Editing a nanobody against a SnoaL-like protein

The target is a SnoaL-like domain-containing protein from Alphaproteobacteria. Its site combines loops, helices and strands, with nonpolar patches alongside polar and charged side chains. Every structure and outcome here is a model's prediction, and none comes from experiment.

Target sequence: MTMKIAQAVFALILMGTGTALADTKVLDRHGVTIKAGDLEGVMADYAPDAVVVTPPGAMSPTGVFAGKDVRKLFAILTNKENNPAVRTMETRYVKVNADTTIMHWVQHKGTPKQVSGHDVFVIRGGKILFQTVSIDPPKK

Starting nanobody: EVQLVESGGGLVQAGGSLRLSCVASGIIIFLHIMAWYRQPPGNERDWVATIQFDFTRYADSVKGRFTVSRDNAKNTLYLQMNSLEPEDTATYYCWDEDSDIWGQGTLVTVSS

Numbering runs sequentially along each chain, without an antibody scheme. At the start, the binder's CDR1 loop lies against target Ala58, Met59, Leu77 and the stretch from Glu81 to Pro84. CDR2 covers target Val115, Ile135, Pro137 and Pro138, while CDR3 reaches Pro84 and Lys113. Each mutant is made from the best design so far, called the template, and compared with it. Edits always refer to the binder.

1. What do Phe30→Lys, Leu31→Met and Phe53→Val do together? Predicted binding is greatly reduced. In the template, CDR1's Phe30 rests on target Ala58 and Ile135, and its neighbour Leu31 on target Met59, Leu77, Asn82 and Asn83. Phe53 in CDR2 covers target Val115 and Ile135. The mutant cannot be placed reliably, but trading two rings for a charged chain and a short branch probably leaves this nonpolar surface poorly covered.

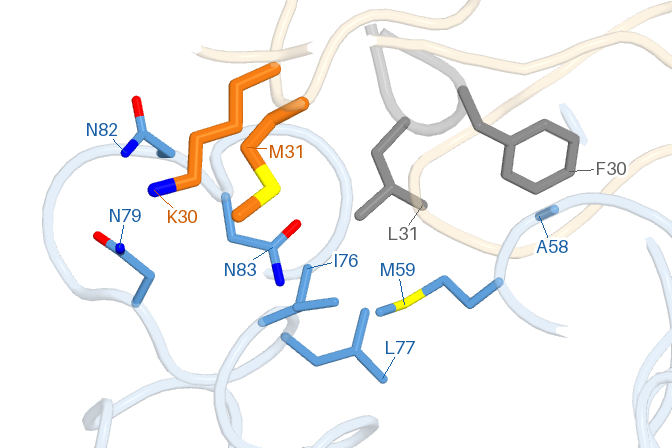
Leu31→Met and Phe30→Lys, with old side chains gray, new ones orange, and target residues including Ala58, Met59 and Leu77 blue. Dashes in these pictures mark polar contacts in a single prediction; the text counts only contacts that most of the models share.

2. How does Ile28→Arg with Gln52→Val fare? This mutant is a much poorer predicted binder, with no dependable structure for the complex. Binder Ile28 originally touches target Met59 and Asn82, while binder Gln52 hydrogen-bonds to the backbone of target Lys113. Valine's side chain cannot make such a bond, and arginine brings charge beside a methionine. Either could contribute.

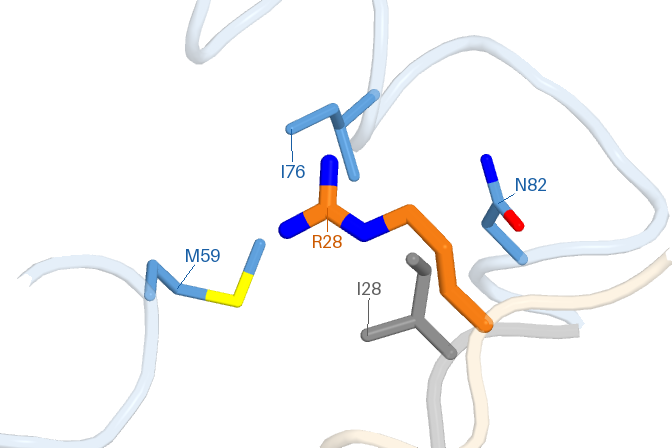
Ile28→Arg, overlaid on the template's pose, with target Met59, Ile76 and Asn82.

3. What follows from Ile27→Lys and Glu97→Gln? Predicted binding is reduced. Binder position 27 goes from grazing target Glu81 to forming a salt bridge with it. In CDR3, neutral Gln97 still touches target Lys113 but loses the salt bridge that glutamate makes. Binder Ile28 also slips off target Met59, and binder Phe30 off target Ile135. The new charge pair apparently does not repay these losses.

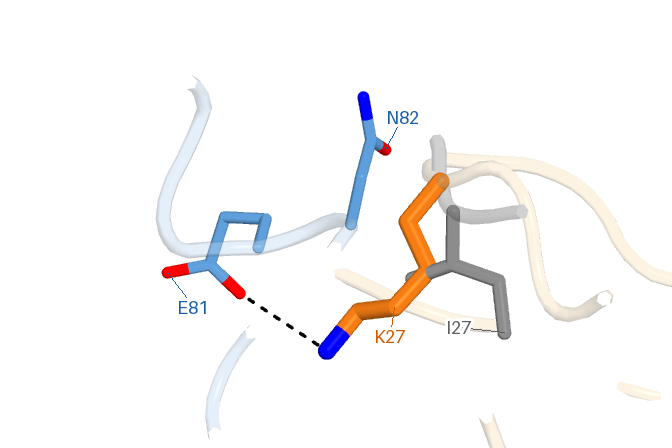
Ile27→Lys beside target Glu81 and Asn82.

4. What happens when CDR2 takes Phe53→Met and Phe55→Leu? The result is a far poorer predicted binder whose position is uncertain. The template's two rings share target Ile135, with Phe53 extending to target Val115 and Phe55 to target Pro137 and Pro138. Both replacements are nonpolar, which suggests that at least one of these positions also needs the broad, flat face of a ring.

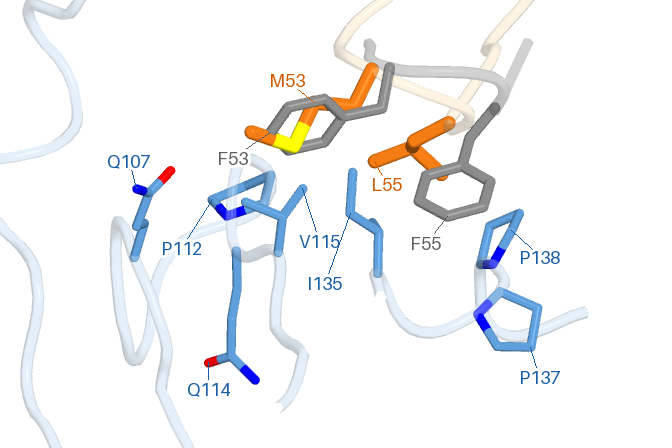
Phe53→Met and Phe55→Leu with target Val115, Ile135, Pro137 and Pro138.

5. How do Met34→Ile, Asp54→Phe and Ser99→Leu affect the design? Predicted binding is improved, and this mutant becomes the template. None of the old residues has a steady contact with the target. Now Phe54 in CDR2 lies against target Pro55, Leu99 in CDR3 brushes target Glu81, and Ile34 stays out of the interface. Aromatic rings sit well on proline, so Phe54 is a plausible contributor, though it is not tested alone. The gain comes despite lost packing between CDR1 and target Asn82 and Asn83.

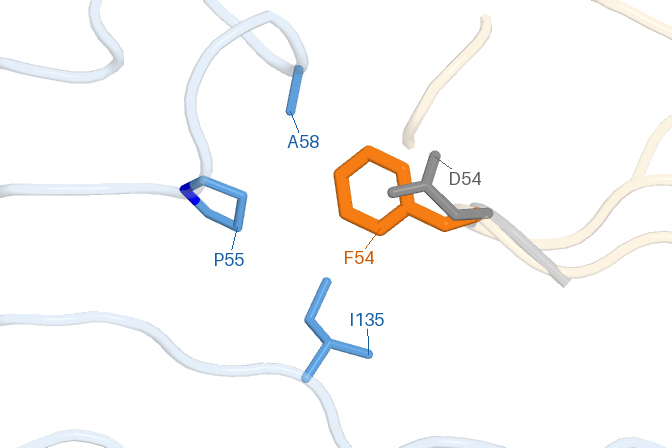
Asp54→Phe near target Pro55, Ala58 and Ile135.

6. What comes of Ile28→Gln and Phe30→Leu in CDR1? Predicted binding is sharply reduced, and no reliable complex emerges. Glutamine puts a polar amide where isoleucine meets target Met59. Leucine offers less surface than the ring that spans target Ala58 and Ile135. Thinner nonpolar contact is a likely cause, but the two edits cannot be separated.

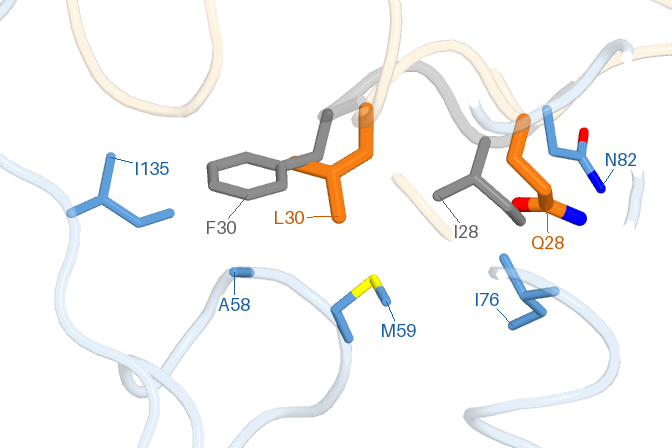
Ile28→Gln and Phe30→Leu with target Ala58, Met59, Asn82 and Ile135.

7. What about Phe30→Asp with His32→Asn? This is a much poorer predicted binder. In the template, His32 hydrogen-bonds to the backbone of target Glu81 and Asn82 and leans on Pro84, contacts that the smaller asparagine may not reproduce. Aspartate would meanwhile face target Ala58 and Ile135, whose side chains offer nothing to offset its charge. Both explanations are inferences, since the mutant's placement is unresolved.

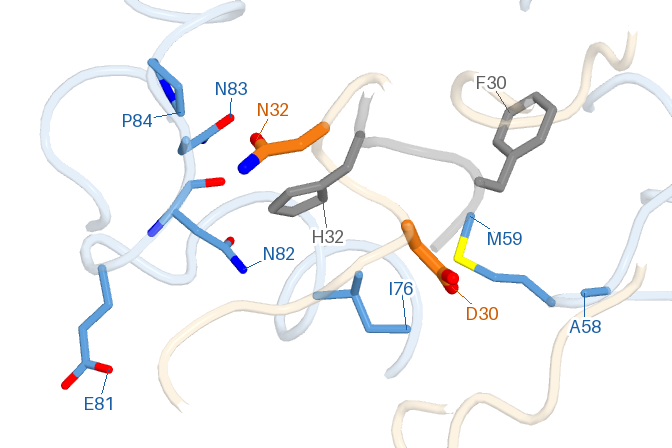
His32→Asn and Phe30→Asp with target Ala58, Glu81, Asn82 and Pro84.

8. Where do Gly26→Arg and Leu31→Met leave the design? Predicted binding is essentially unchanged, so the template stays. Binder position 26 only skims the target with either residue. Binder Met31 keeps leucine's contacts with target Met59 and Leu77 and exchanges Asn82 for Asn83. A flexible nonpolar chain seems acceptable here, which points to the two ring replacements as the likelier problem in mutant 1.

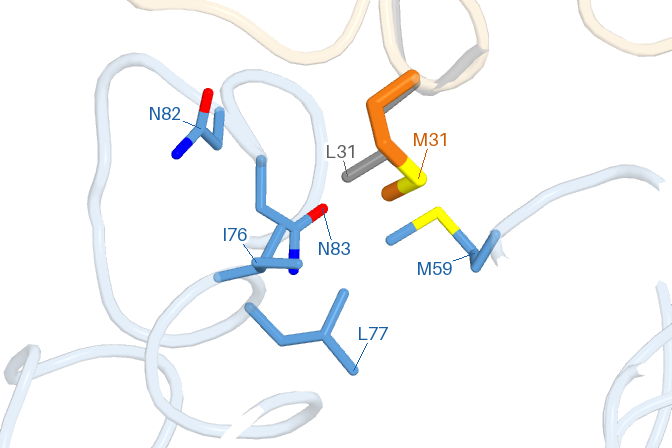
Leu31→Met among target Met59, Leu77, Asn82 and Asn83.

9. What is the effect of Ile28→Phe and Phe53→Tyr? The mutant is a better predicted binder, and both edits are carried forward. Binder Phe28 keeps the contact with target Met59 and the backbone hydrogen bond to Asn82, and also reaches Ile76. Binder Tyr53 still covers target Val115 and Ile135 while adding a hydrogen bond to Gln107, which phenylalanine has no hydroxyl to make. Each edit preserves old contacts and adds to them, so either may account for the gain.

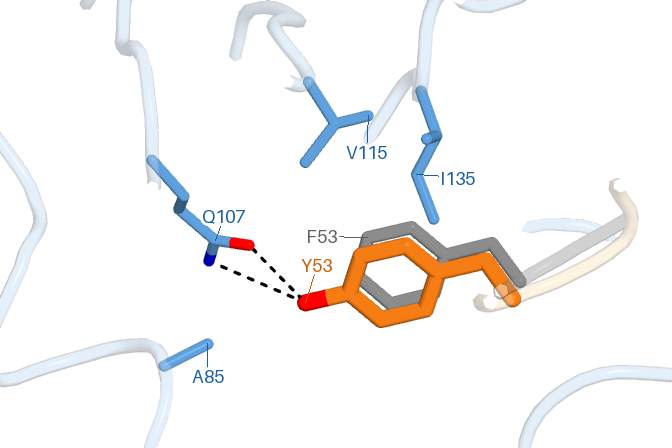
Phe53→Tyr with target Ala85, Gln107, Val115 and Ile135.

10. How does the template respond to Phe28→His, His32→Thr and Gln52→Trp? Predicted binding is reduced. Binder His28 still meets target Met59 and Ile76, but the backbone hydrogen bond to Asn82 is gone. Binder Thr32 loses histidine's bond to target Glu81 and hardly reaches Pro84. Tryptophan at 52 retains the bond to the backbone of target Lys113, so the cost more plausibly lies in CDR1.

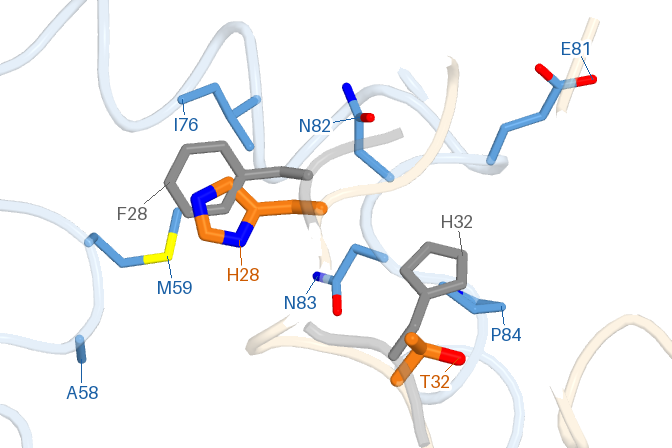
Phe28→His and His32→Thr with target Met59, Ile76, Glu81, Asn82 and Pro84.

11. What do Phe30→Trp, Tyr53→Asp and Phe54→Leu produce? They give a far poorer predicted binder that has no trustworthy placement. Aspartate removes the ring that covers target Val115 and Ile135 and is probably too short to reach Gln107. Leucine replaces the ring lying along target Pro55, Gly57 and Ala58. Tryptophan, though aromatic, may be too bulky between target Ala58 and Ile135.

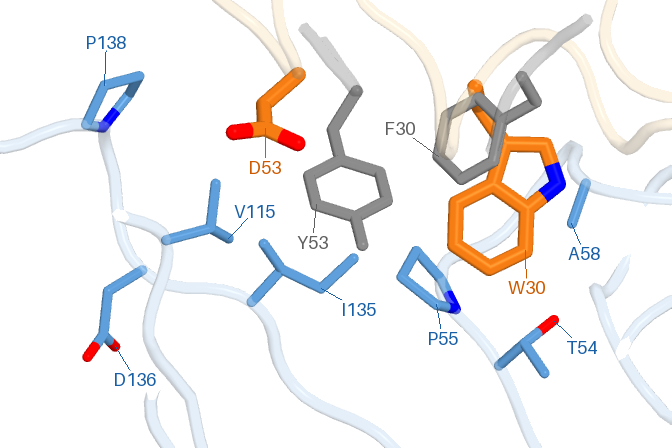
Phe30→Trp and Tyr53→Asp with target Pro55, Ala58, Val115 and Ile135.

12. How does Phe28→Tyr with Tyr53→Leu compare? Predicted binding is reduced. Binder Tyr28 keeps the earlier contacts and adds a hydrogen bond to the backbone of target Met59. Binder Leu53 still touches target Val115 and Ile135 but cannot bond to Gln107, and binder Phe30 loses contact with target Ile135. These losses appear to outweigh the added bond.

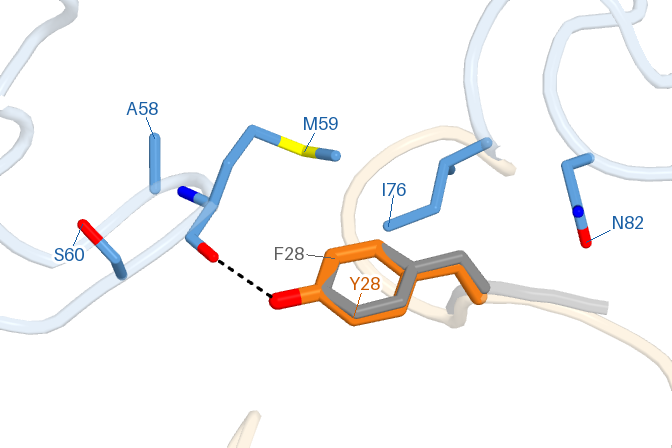
Phe28→Tyr beside target Met59, Ser60, Ile76 and Asn82.

13. What happens with Phe30→Leu, Thr50→Ile and Leu99→Phe? Predicted binding is greatly reduced. Binder Leu30 sits on target Ala58 and Met59 without reaching Ile135, and binder Leu31 loses its hold on target Met59. Position 50 makes no steady contact before or after, while Phe99 presses more closely on target Glu81. The contacts do not fully explain so large a drop, but mutant 6 shares Phe30→Leu, making that edit the main suspect.

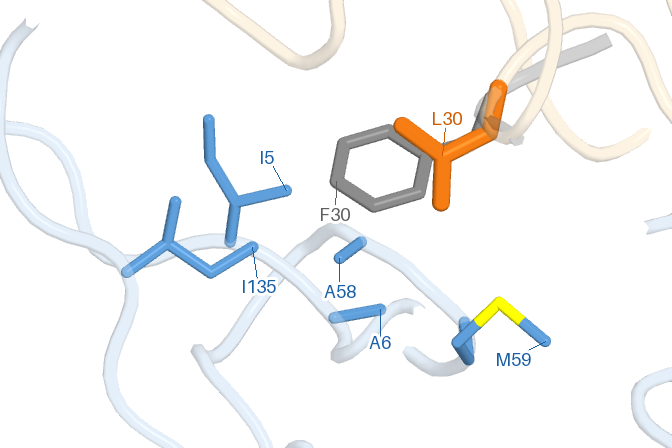
Phe30→Leu with target Ala58, Met59 and Ile135.

14. What do Phe28→Lys and Arg57→Tyr bring? Predicted binding is about the same, and neither edit is kept. Binder Lys28 gives up target Ile76 but retains Met59, presumably through its carbon chain, along with the backbone bond to Asn82. Position 57 in CDR2 trades a glancing contact with target Pro112 for one with Pro138. Position 28 thus seems not to require a ring, hinting that Tyr53 matters more in mutant 9.

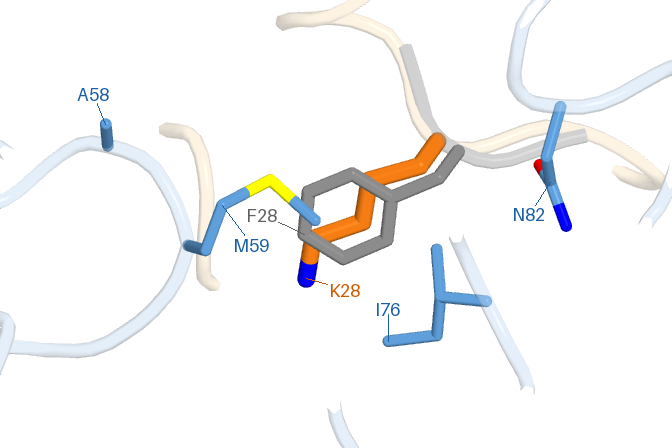
Phe28→Lys near target Ala58, Met59, Ile76 and Asn82.

15. How do Leu31→Tyr, Phe54→Leu and Asp98→Met turn out? The mutant is a much poorer predicted binder, and its fit to the target cannot be settled. Tyrosine may crowd the space that leucine fills between target Met59, Leu77, Asn82 and Asn83. The other edits remove the ring on target Pro55, as in mutant 11, and alter CDR3's contact with target Pro84. Any of the three could be responsible.

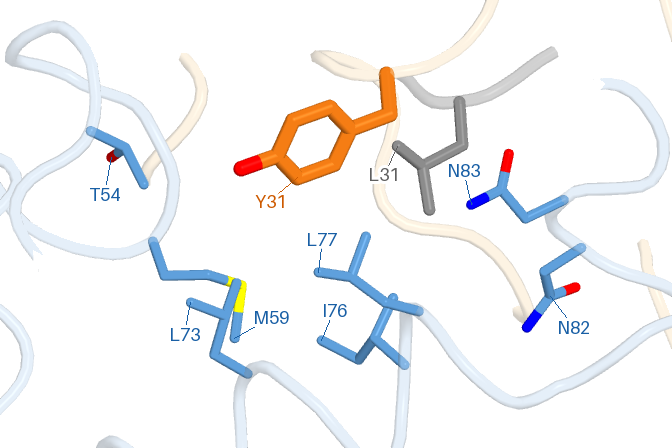
Leu31→Tyr among target Met59, Leu73, Ile76, Leu77 and Asn82.

16. What results from Leu31→Ile and Asp98→Ser? Predicted binding is improved, and both edits enter the template. Binder Ile31 keeps target Met59 and Asn82 but leaves Leu77 and Asn83, and the small Ser98 only grazes target Pro84. Elsewhere, binder His32 exchanges its packing against target Asn82 and Pro84 for a hydrogen bond to Asn82, and framework Val2 meets target Glu81. Since the edited residues touch less of the target, the benefit may be indirect, arising from how their neighbours settle.

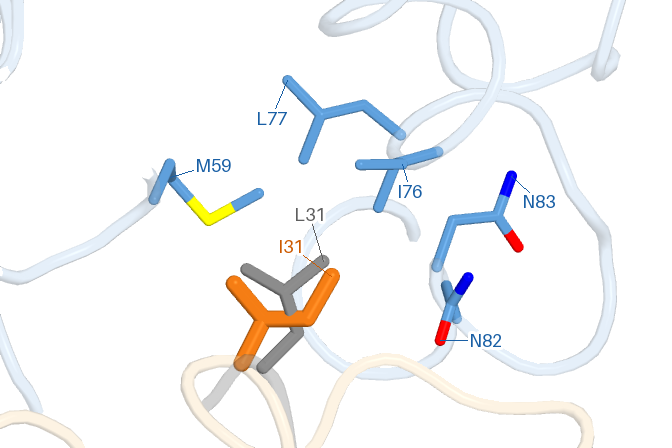
Leu31→Ile with target Met59, Leu77, Asn82 and Asn83.

17. What follows from Phe30→Tyr and Ile31→Met? This mutant is a poorer predicted binder. The template's Phe30 touches target Ala58, Met59 and Ile135, whereas tyrosine loses Ile135. Binder Met31 keeps isoleucine's contacts and regains target Leu77. The added hydroxyl may suit the nonpolar patch badly, although giving up Ile31 could also cost something.

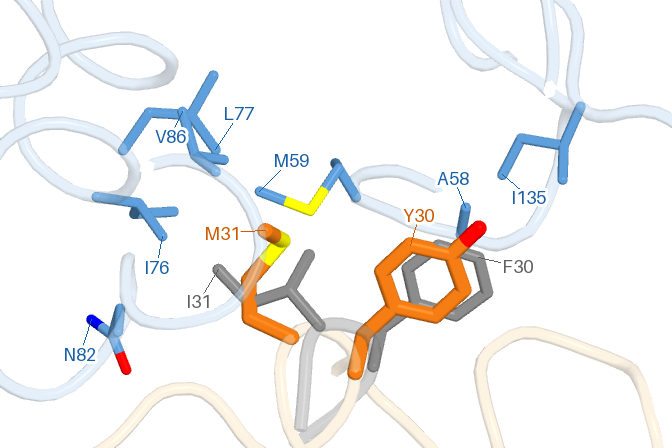
Ile31→Met and Phe30→Tyr with target Ala58, Met59, Leu77 and Ile135.

The best design overall is mutant 16, a far better predicted binder than the starting nanobody, with a confidently modelled interface. It carries Ile28→Phe, Leu31→Ile, Met34→Ile, Phe53→Tyr, Asp54→Phe, Asp98→Ser and Ser99→Leu.

Final nanobody: EVQLVESGGGLVQAGGSLRLSCVASGIFIFIHIIAWYRQPPGNERDWVATIQYFFTRYADSVKGRFTVSRDNAKNTLYLQMNSLEPEDTATYYCWDESLDIWGQGTLVTVSS

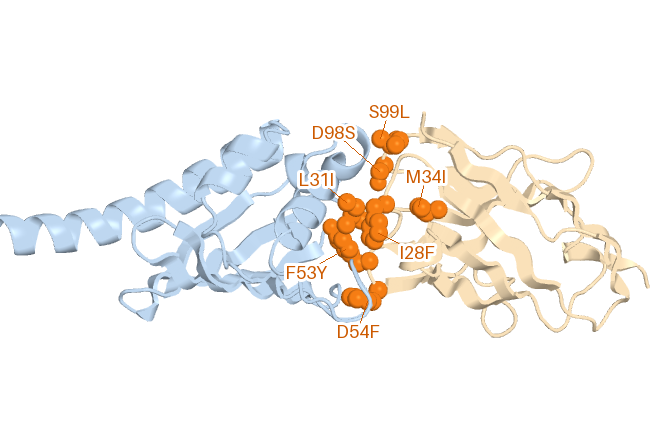
The whole final complex, with the target pale blue, the binder pale orange, and side chains that differ from the start as orange spheres.

Against this target, the predictions favor aromatic rings spread over the nonpolar surface. Binder position 30 does best as phenylalanine, spanning target Ala58, Met59 and Ile135. Every mutant that replaces it has reduced predicted binding, though each also carries other edits. In CDR2, the favored set is Tyr53, covering target Val115 and Ile135 while bonding to Gln107, with Phe54 against target Pro55 and Phe55 against target Pro137 and Pro138.

Beside target Met59, the predictions favor a medium-sized nonpolar residue at binder position 31, with isoleucine doing best in company with Ser98. Position 28 appears more tolerant, accepting phenylalanine or, alongside Tyr57, lysine. The polar anchors to preserve are binder His32 on target Glu81 and Asn82, a hydrogen bond from binder position 52 to the backbone of target Lys113, and the salt bridge from binder Glu97 to that same lysine.

The predictions argue against replacing the rings at binder positions 30 and 53 to 55 with aliphatic or charged side chains, placing a bulky ring at 31, shrinking His32 or neutralizing Glu97. They also caution against gaining a new salt bridge or hydrogen bond at the expense of these central contacts.